# Shaping a minibinder against a glycine cleavage H protein

We start with a 63-residue minibinder that lays two helices against the probable glycine cleavage system H protein of Candidatus Methanomassiliicoccus intestinalis.

The target: MADGNEVRDDRYYSKTHEWILIEGDTAKIGMTDYAQEQMSELVYAELPAVGKKYQQGDLFGQVESIKTVAAVNCPADCEVMEINSEIMNDPLIINQSPYDKGWFAVVKIDKPDLSNLLNPEEYRKHIGL

The starting binder: ASLERFELFFRRIEAMMEAVRNSGELSEEEKERRLASYRKNRARVERYFEEWLREQAAAGLNQ

In silico complex, binder last:
Amino acid sequence: MADGNEVRDDRYYSKTHEWILIEGDTAKIGMTDYAQEQMSELVYAELPAVGKKYQQGDLFGQVESIKTVAAVNCPADCEVMEINSEIMNDPLIINQSPYDKGWFAVVKIDKPDLSNLLNPEEYRKHIGL
Amino acid sequence: ASLERFELFFRRIEAMMEAVRNSGELSEEEKERRLASYRKNRARVERYFEEWLREQAAAGLNQ
Repeated sequence: MADGNEVRDDRYYSKTHEWILIEGDTAKIGMTDYAQEQMSELVYAELPAVGKKYQQGDLFGQVESIKTVAAVNCPADCEVMEINSEIMNDPLIINQSPYDKGWFAVVKIDKPDLSNLLNPEEYRKHIGL
Repeated sequence: ASLERFELFFRRIEAMMEAVRNSGELSEEEKERRLASYRKNRARVERYFEEWLREQAAAGLNQ
């Protein structure tokens, strides 16, 4: 679906290709269009544990293709409220819809540290756009 | 791709499917839905594996 060049203007990004869409005191977290294109077709996704707290930079999850494995790092301090079980059952959703259907988790946040995150234009530059 | 990575995938997906079959918490409808998704994904990777095997056989003929 995507060619790796889509960047949404409504969220923040990590240098390791996670996105965080902040909606008040909650947020959604996922992996970018660029990241899914680099991986090719995904065959496995491991998600964080509901109820667990993570710090920015912690290992949050993992995605795998038959060629490679990539860590999904936590983009902000948070507590996991919900995971997207659909991408565990069908990881291709991440390839097909990285920003919409392919979200990993809904998390609770409190005063996230945005200084270590990239806005959309900074992320475009980061991936060479 | 390597034989080891395919073997790991097949072991893991069989374990995930077995966990669904044995769940005391999922309804039979939810079990069927999850198993159908896993079977579809497994079939996709089986096709990748068959292609990979054909490529290995072709490469071996050139050795």

The first helix runs past the target's Tyr44, Glu64 and Ile66, the second reaches toward its Asn89 and Leu92, and both meet its Val43. Every structure and binding outcome we will see is computed, and none is measured.

## Round 1: N62I

We begin near the binder's C-terminus, where Asn62 has no lasting contact with the target. There is reason to expect that N62I makes binding neither stronger nor weaker. Isoleucine finds no partner either, so this position probably lies outside the interface. We keep the starting design.

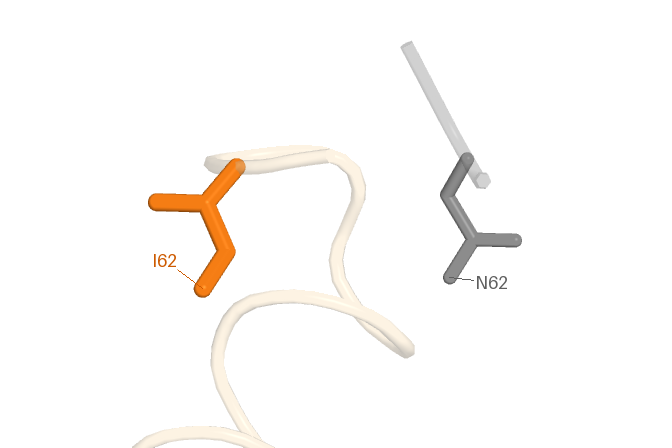
N62I with no target residue near enough to draw, in the colours used for all close-ups: old side chain gray, new one orange, target blue. Only one of the repeated predictions is pictured each time, with dashes for its possible hydrogen bonds; only those that persist from model to model count as bonds in the text.

## Round 2: V45N

The binder's Val45, in the second helix, rests against the target's Val43. With V45N in place, predicted binding is far weaker than for the running best. The variant has no reliable placement on the target. Asparagine is similar in size but polar, and likely makes a poor neighbour for a hydrophobic valine.

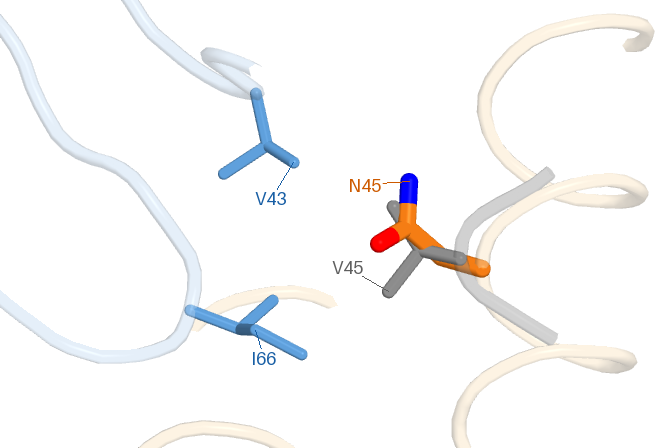
V45N overlaid on the earlier pose, beside target Val43 and Ile66.

## Round 3: R5H and Y48M

The binder's Arg5 forms a salt bridge with the target's Glu64 and hydrogen-bonds to its backbone at Ser65, Ile66 and Thr68. Both Arg5 and the binder's Tyr48 lean on Ile66. The predicted verdict on binding: worsened. How this variant sits is uncertain. Histidine lacks arginine's reach and dependable charge, but we cannot separate its effect from the methionine's.

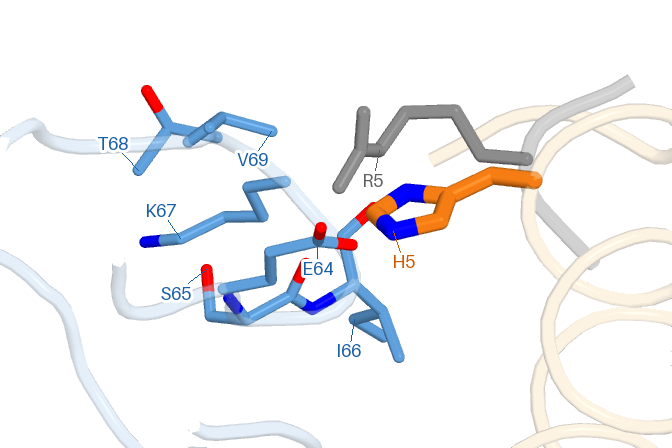
R5H beside the target stretch from Glu64 to Val69.

## Round 4: N41R

The binder's Asn41 hydrogen-bonds to the backbone of the target's Val43. We can expect N41R to make binding weaker. No trustworthy arrangement emerges, though arginine is plausibly too long for a spot where a short amide meets the backbone.

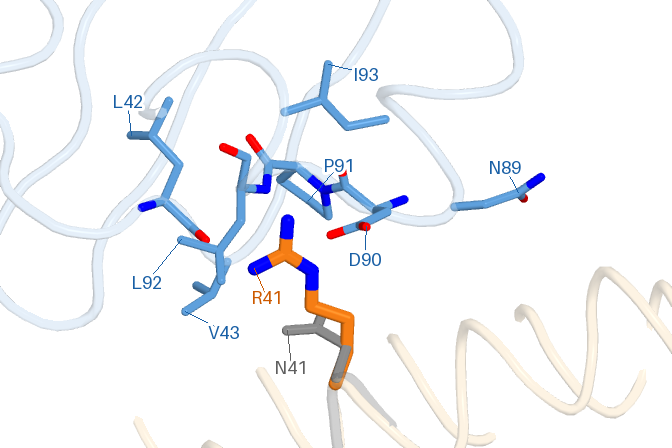
N41R overlaid on the earlier pose, near target Leu42, Val43 and Asn89 to Ile93.

## Round 5: R44Y

The binder's Arg44 hydrogen-bonds to the backbone of the target's Leu42 and lies along its Leu92. With R44Y in place, modelled binding is far weaker than for the running best. The complex is too uncertain to read, but a rigid, neutral ring probably cannot replace a flexible chain with a charged tip.

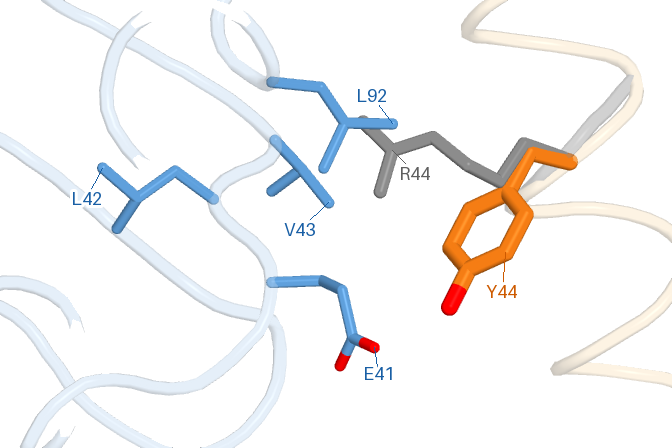
R44Y overlaid on the earlier pose, with target Glu41, Leu42, Val43 and Leu92.

## Round 6: R12V

Back on the first helix, the binder's Arg12 lies against the target's Tyr44 and pairs with its Glu64. The computed verdict for R12V: binding worsened. The model settles on no dependable position for it. Valine is short and uncharged, so the salt bridge is the likely loss.

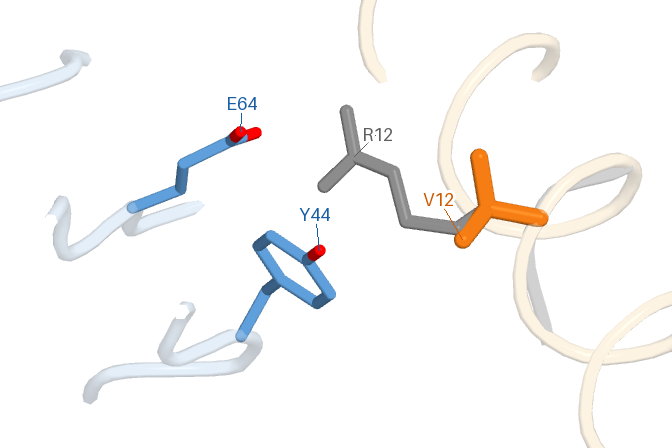
R12V overlaid on the earlier pose, facing target Tyr44 and Glu64.

## Round 7: F9L and V45L

The binder's Phe9 and Val45 both touch the target's Val43, one from each helix. There is reason to expect that F9L and V45L together make binding stronger. Leu9 reaches the target's Val43, Glu64 and Ile66, while Leu45 only grazes Val43 and Ile66.

Elsewhere, the binder's Met16 and Tyr38 meet the target's Met88, although the binder's Glu30 comes near the similarly negative target Glu86. Redistributing hydrophobic bulk may let the helices settle better, but neither substitution can claim the credit alone. The pair becomes our running best.

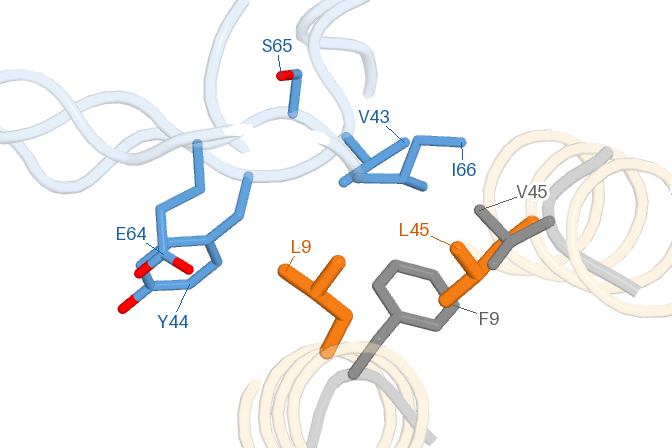
F9L and V45L around target Val43, Glu64 and Ile66.

## Round 8: Y38I

In the second helix, the binder's Tyr38 touches the target's Met88 and Asn89, and hydrogen-bonds to the latter. With Y38I in place, predicted binding is far stronger than for the running best. Ile38 keeps only the contact with Asn89, which by itself explains little.

Look further away, though. The binder's Arg5 regains its hydrogen bonds to the target backbone, and its Glu30 moves clear of the target's Glu86, while its Leu9 and Arg34 lose touch with the target's Glu64 and Asn89, respectively. Perhaps the smaller side chain lets the whole binder seat better. We carry Y38I forward.

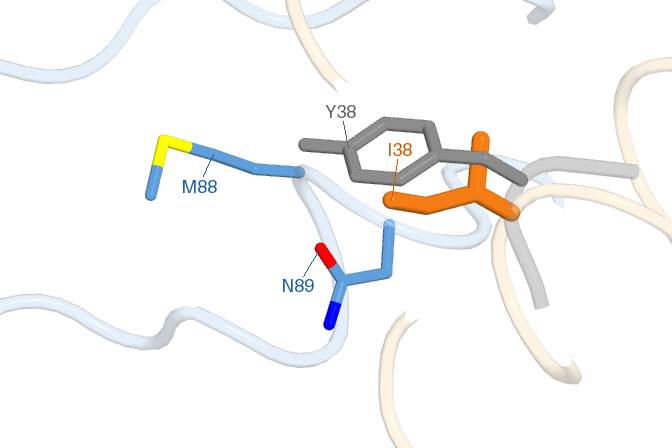
Y38I next to target Met88 and Asn89.

## Round 9: R5N and R12D

The binder's Arg5 and Arg12 share the target's Glu64, with Arg5 also holding the adjoining loop and Arg12 touching the target's Tyr44. The predicted verdict for these substitutions: binding greatly worsened. Asn5 merely brushes the target's Ile66, and Asp12 stays on Tyr44 but brings negative charge near Glu64. Salt bridges from the binder's Lys40 and Arg44 to the target's Asp90 vanish too. Trading attraction for repulsion likely matters, though the blame cannot be divided between the substitutions.

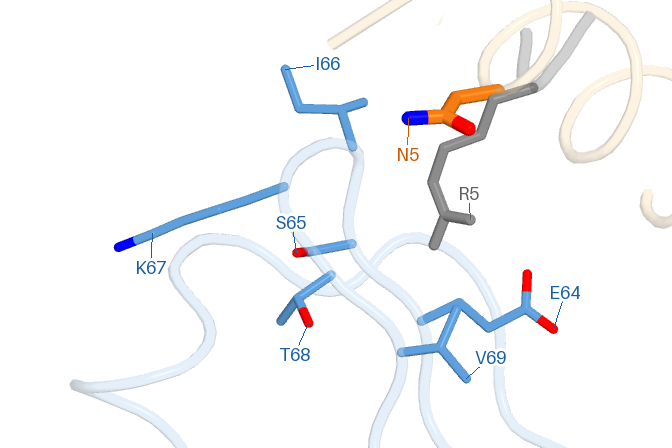
R5N alongside target residues Glu64 to Val69.

## Round 10: M16L and L45I

The binder's Met16 contacts the target's Met88, and its Leu45 lightly touches the target's Val43 and Ile66. We have reason to expect stronger binding from M16L with L45I. Leu16 keeps the Met88 contact, and Ile45 sits properly against Val43. The binder's Arg44 gains a salt bridge to the target's Glu41, although its Arg5 releases target Thr68 and its Glu30 again nears target Glu86.

Isoleucine branches close to the backbone, like the original valine, which may suit this spot, but Leu16 could equally contribute. Both join the running best.

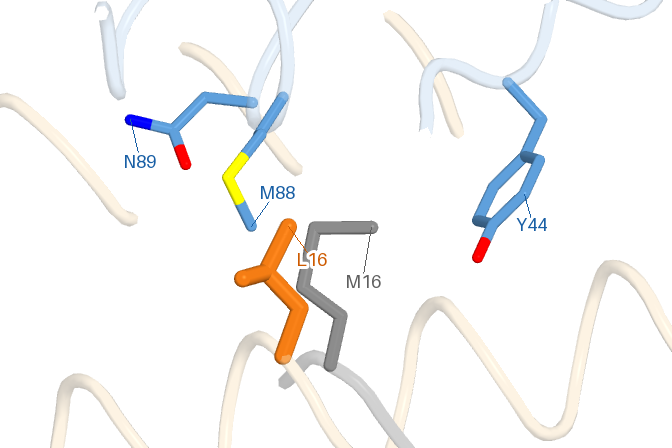
M16L near target Tyr44, Met88 and Asn89.

## Round 11: R12E

Here a single substitution replaces the binder's Arg12, partner to the target's Tyr44 and Glu64. With R12E in place, computed binding is far weaker than for the running best. Glu12 still touches Tyr44 but sets one acid beside another, and the binder's Arg44 loses its bridge to the target's Asp90. Charge reversal is the likely cause.

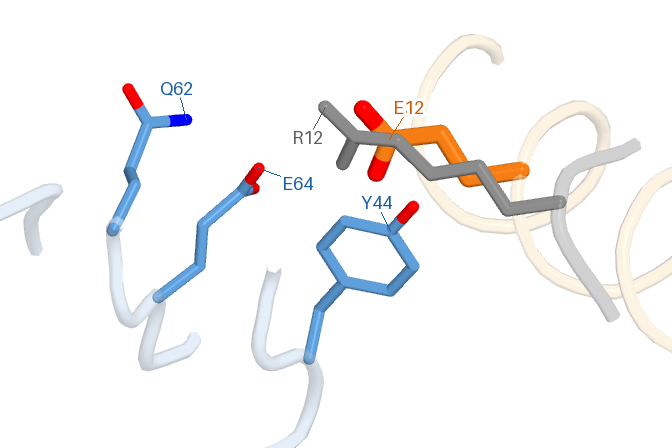
R12E with target Tyr44, Gln62 and Glu64.

## Round 12: R12W and R44H

The binder's Arg12 bridges to the target's Glu64. Its Arg44 now bridges to the target's Glu41 and Asp90, while retaining the Leu42 and Leu92 contacts. The modelled verdict on this pair: binding greatly worsened. Trp12 spreads across the target's Tyr44 and Met88, and His44 reaches only Glu41, with a hydrogen bond. These ring contacts apparently cannot repay the combined loss of salt bridges.

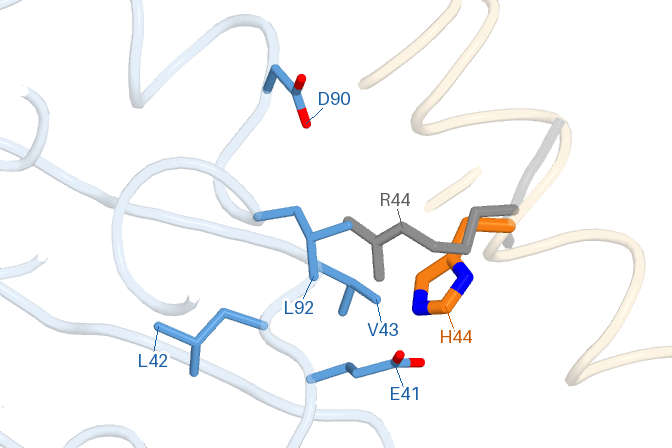
R44H among target Glu41, Leu42, Val43, Asp90 and Leu92.

## Round 13: R12Y and L16V

The binder's Arg12 meets the target's Tyr44 and Glu64, and a turn along the helix, Leu16 meets the target's Met88. There is reason to expect that R12Y with L16V makes binding far weaker. Tyr12 keeps Tyr44 without the salt bridge, and Val16 leaves Met88, just skimming the target's Asn89. Lost charge, lost reach or both could be responsible.

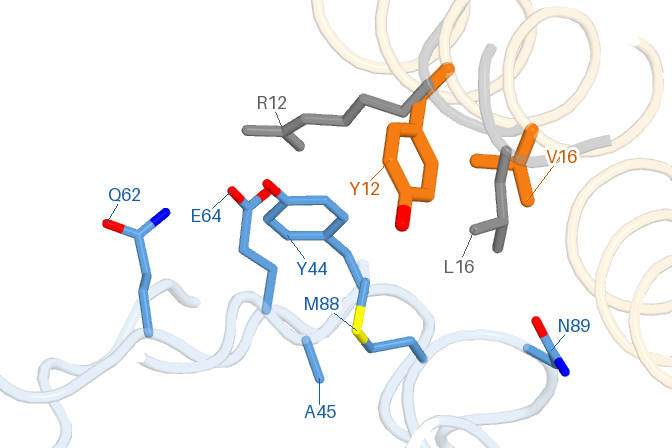
R12Y and L16V near target Tyr44, Glu64, Met88 and Asn89.

## Round 14: L9I

The binder's Leu9 nestles against the target's Val43. With L9I in place, predicted binding is weaker than for the running best. Ile9 makes only glancing contact with the target's Val43 and Glu64. The binder's Lys40 and Arg44 also lose their salt bridges to the target's Asp90, and Arg44 its bridge to Glu41. Since the two side chains are isomers, shape is the probable explanation.

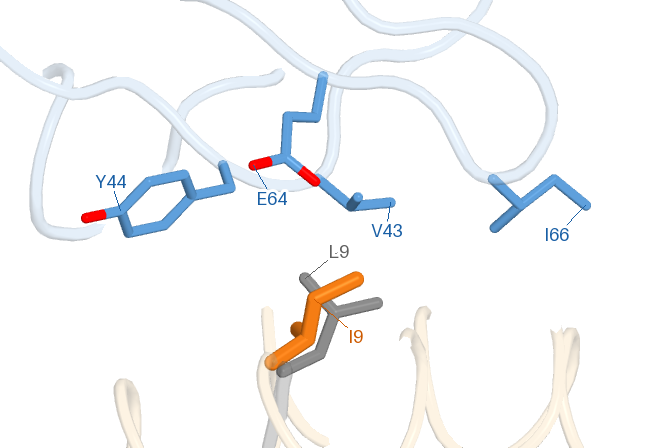
L9I beside target Val43, Tyr44, Glu64 and Ile66.

## Round 15: N41M

The binder's Asn41 hydrogen-bonds to the target's Val43 backbone and now also touches its Pro91. The predicted verdict for N41M: binding greatly worsened. We get no convincing picture of the complex. Methionine's side chain cannot replace that hydrogen bond and, like arginine earlier, may simply be too long.

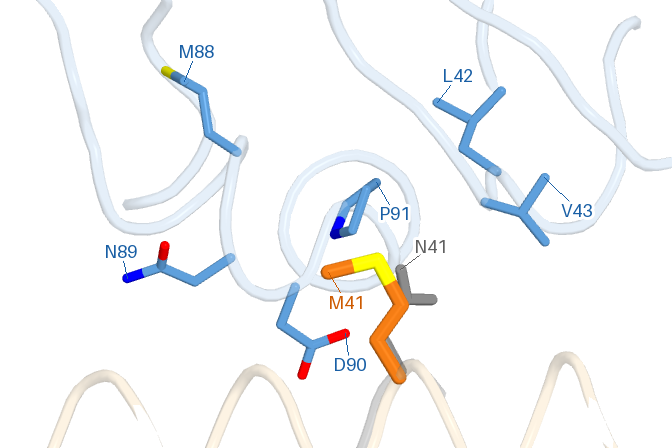
N41M overlaid on the earlier pose, near target Val43, Asn89, Asp90 and Pro91.

## Round 16: S37Q and Y48E

The binder's Ser37 sits just within reach of the target's Glu86, Asn89 and Asp90. Its Tyr48 hydrogen-bonds to the target's Glu41 and rests on Ile66. We can expect S37Q with Y48E to make binding weaker. Gln37 adds hydrogen bonds to Glu86 and Asn89, while Glu48 keeps Ile66 but loses Glu41. Another acid may be unwelcome on this acidic surface, though neither substitution is tested alone.

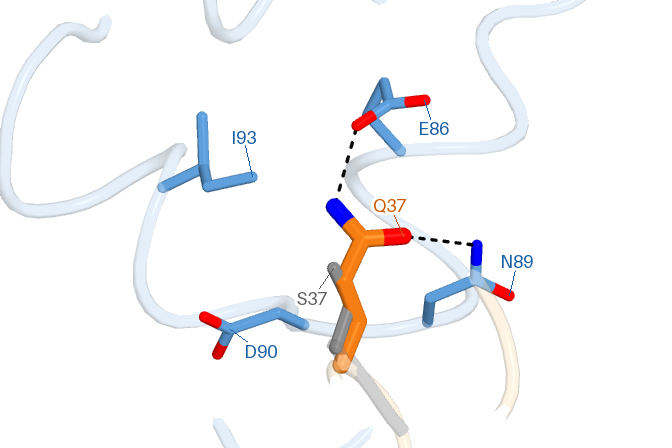
S37Q facing target Glu86, Asn89, Asp90 and Ile93.

## The resulting design

The best design overall comes from round 10 and differs from the start by F9L, M16L, Y38I and V45I. Its interface is confidently modelled, and its predicted binding is far stronger than the starting design's.

Its sequence: ASLERFELLFRRIEALMEAVRNSGELSEEEKERRLASIRKNRARIERYFEEWLREQAAAGLNQ

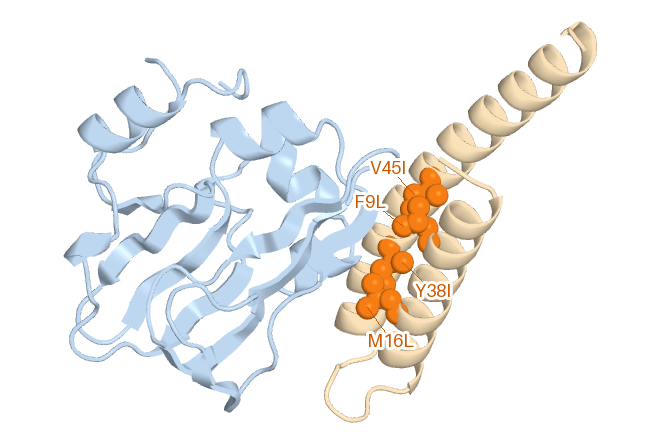
The whole final complex, with the target pale blue, the binder pale orange and side chains that differ from the start as orange spheres.

## What this target wants

The predictions favor well-fitted aliphatic side chains flanked by positive charge. Against the target's Val43, that means leucine at binder position 9 and a hydrophobic residue such as isoleucine at 45. Binder Leu16 covers the target's Met88, and isoleucine is preferred to tyrosine at 38, beside the target's Asn89. The binder's Phe6 and Tyr48 cover the target's Ile66.

Around these, the models favor keeping the binder's Arg5 and Arg12 for the target's Glu64, and its Arg44 for the target's Glu41 and Asp90. Binder Lys40 and Arg33, never substituted here, add bridges to target Asp90 and Glu86. Binder position 41 appears to need a short, polar asparagine to meet the target's backbone.

The predictions argue against acids facing the target's Glu64, neutral replacements for binder Arg12 or Arg44, long side chains at binder position 41, asparagine at 45 and isoleucine at 9.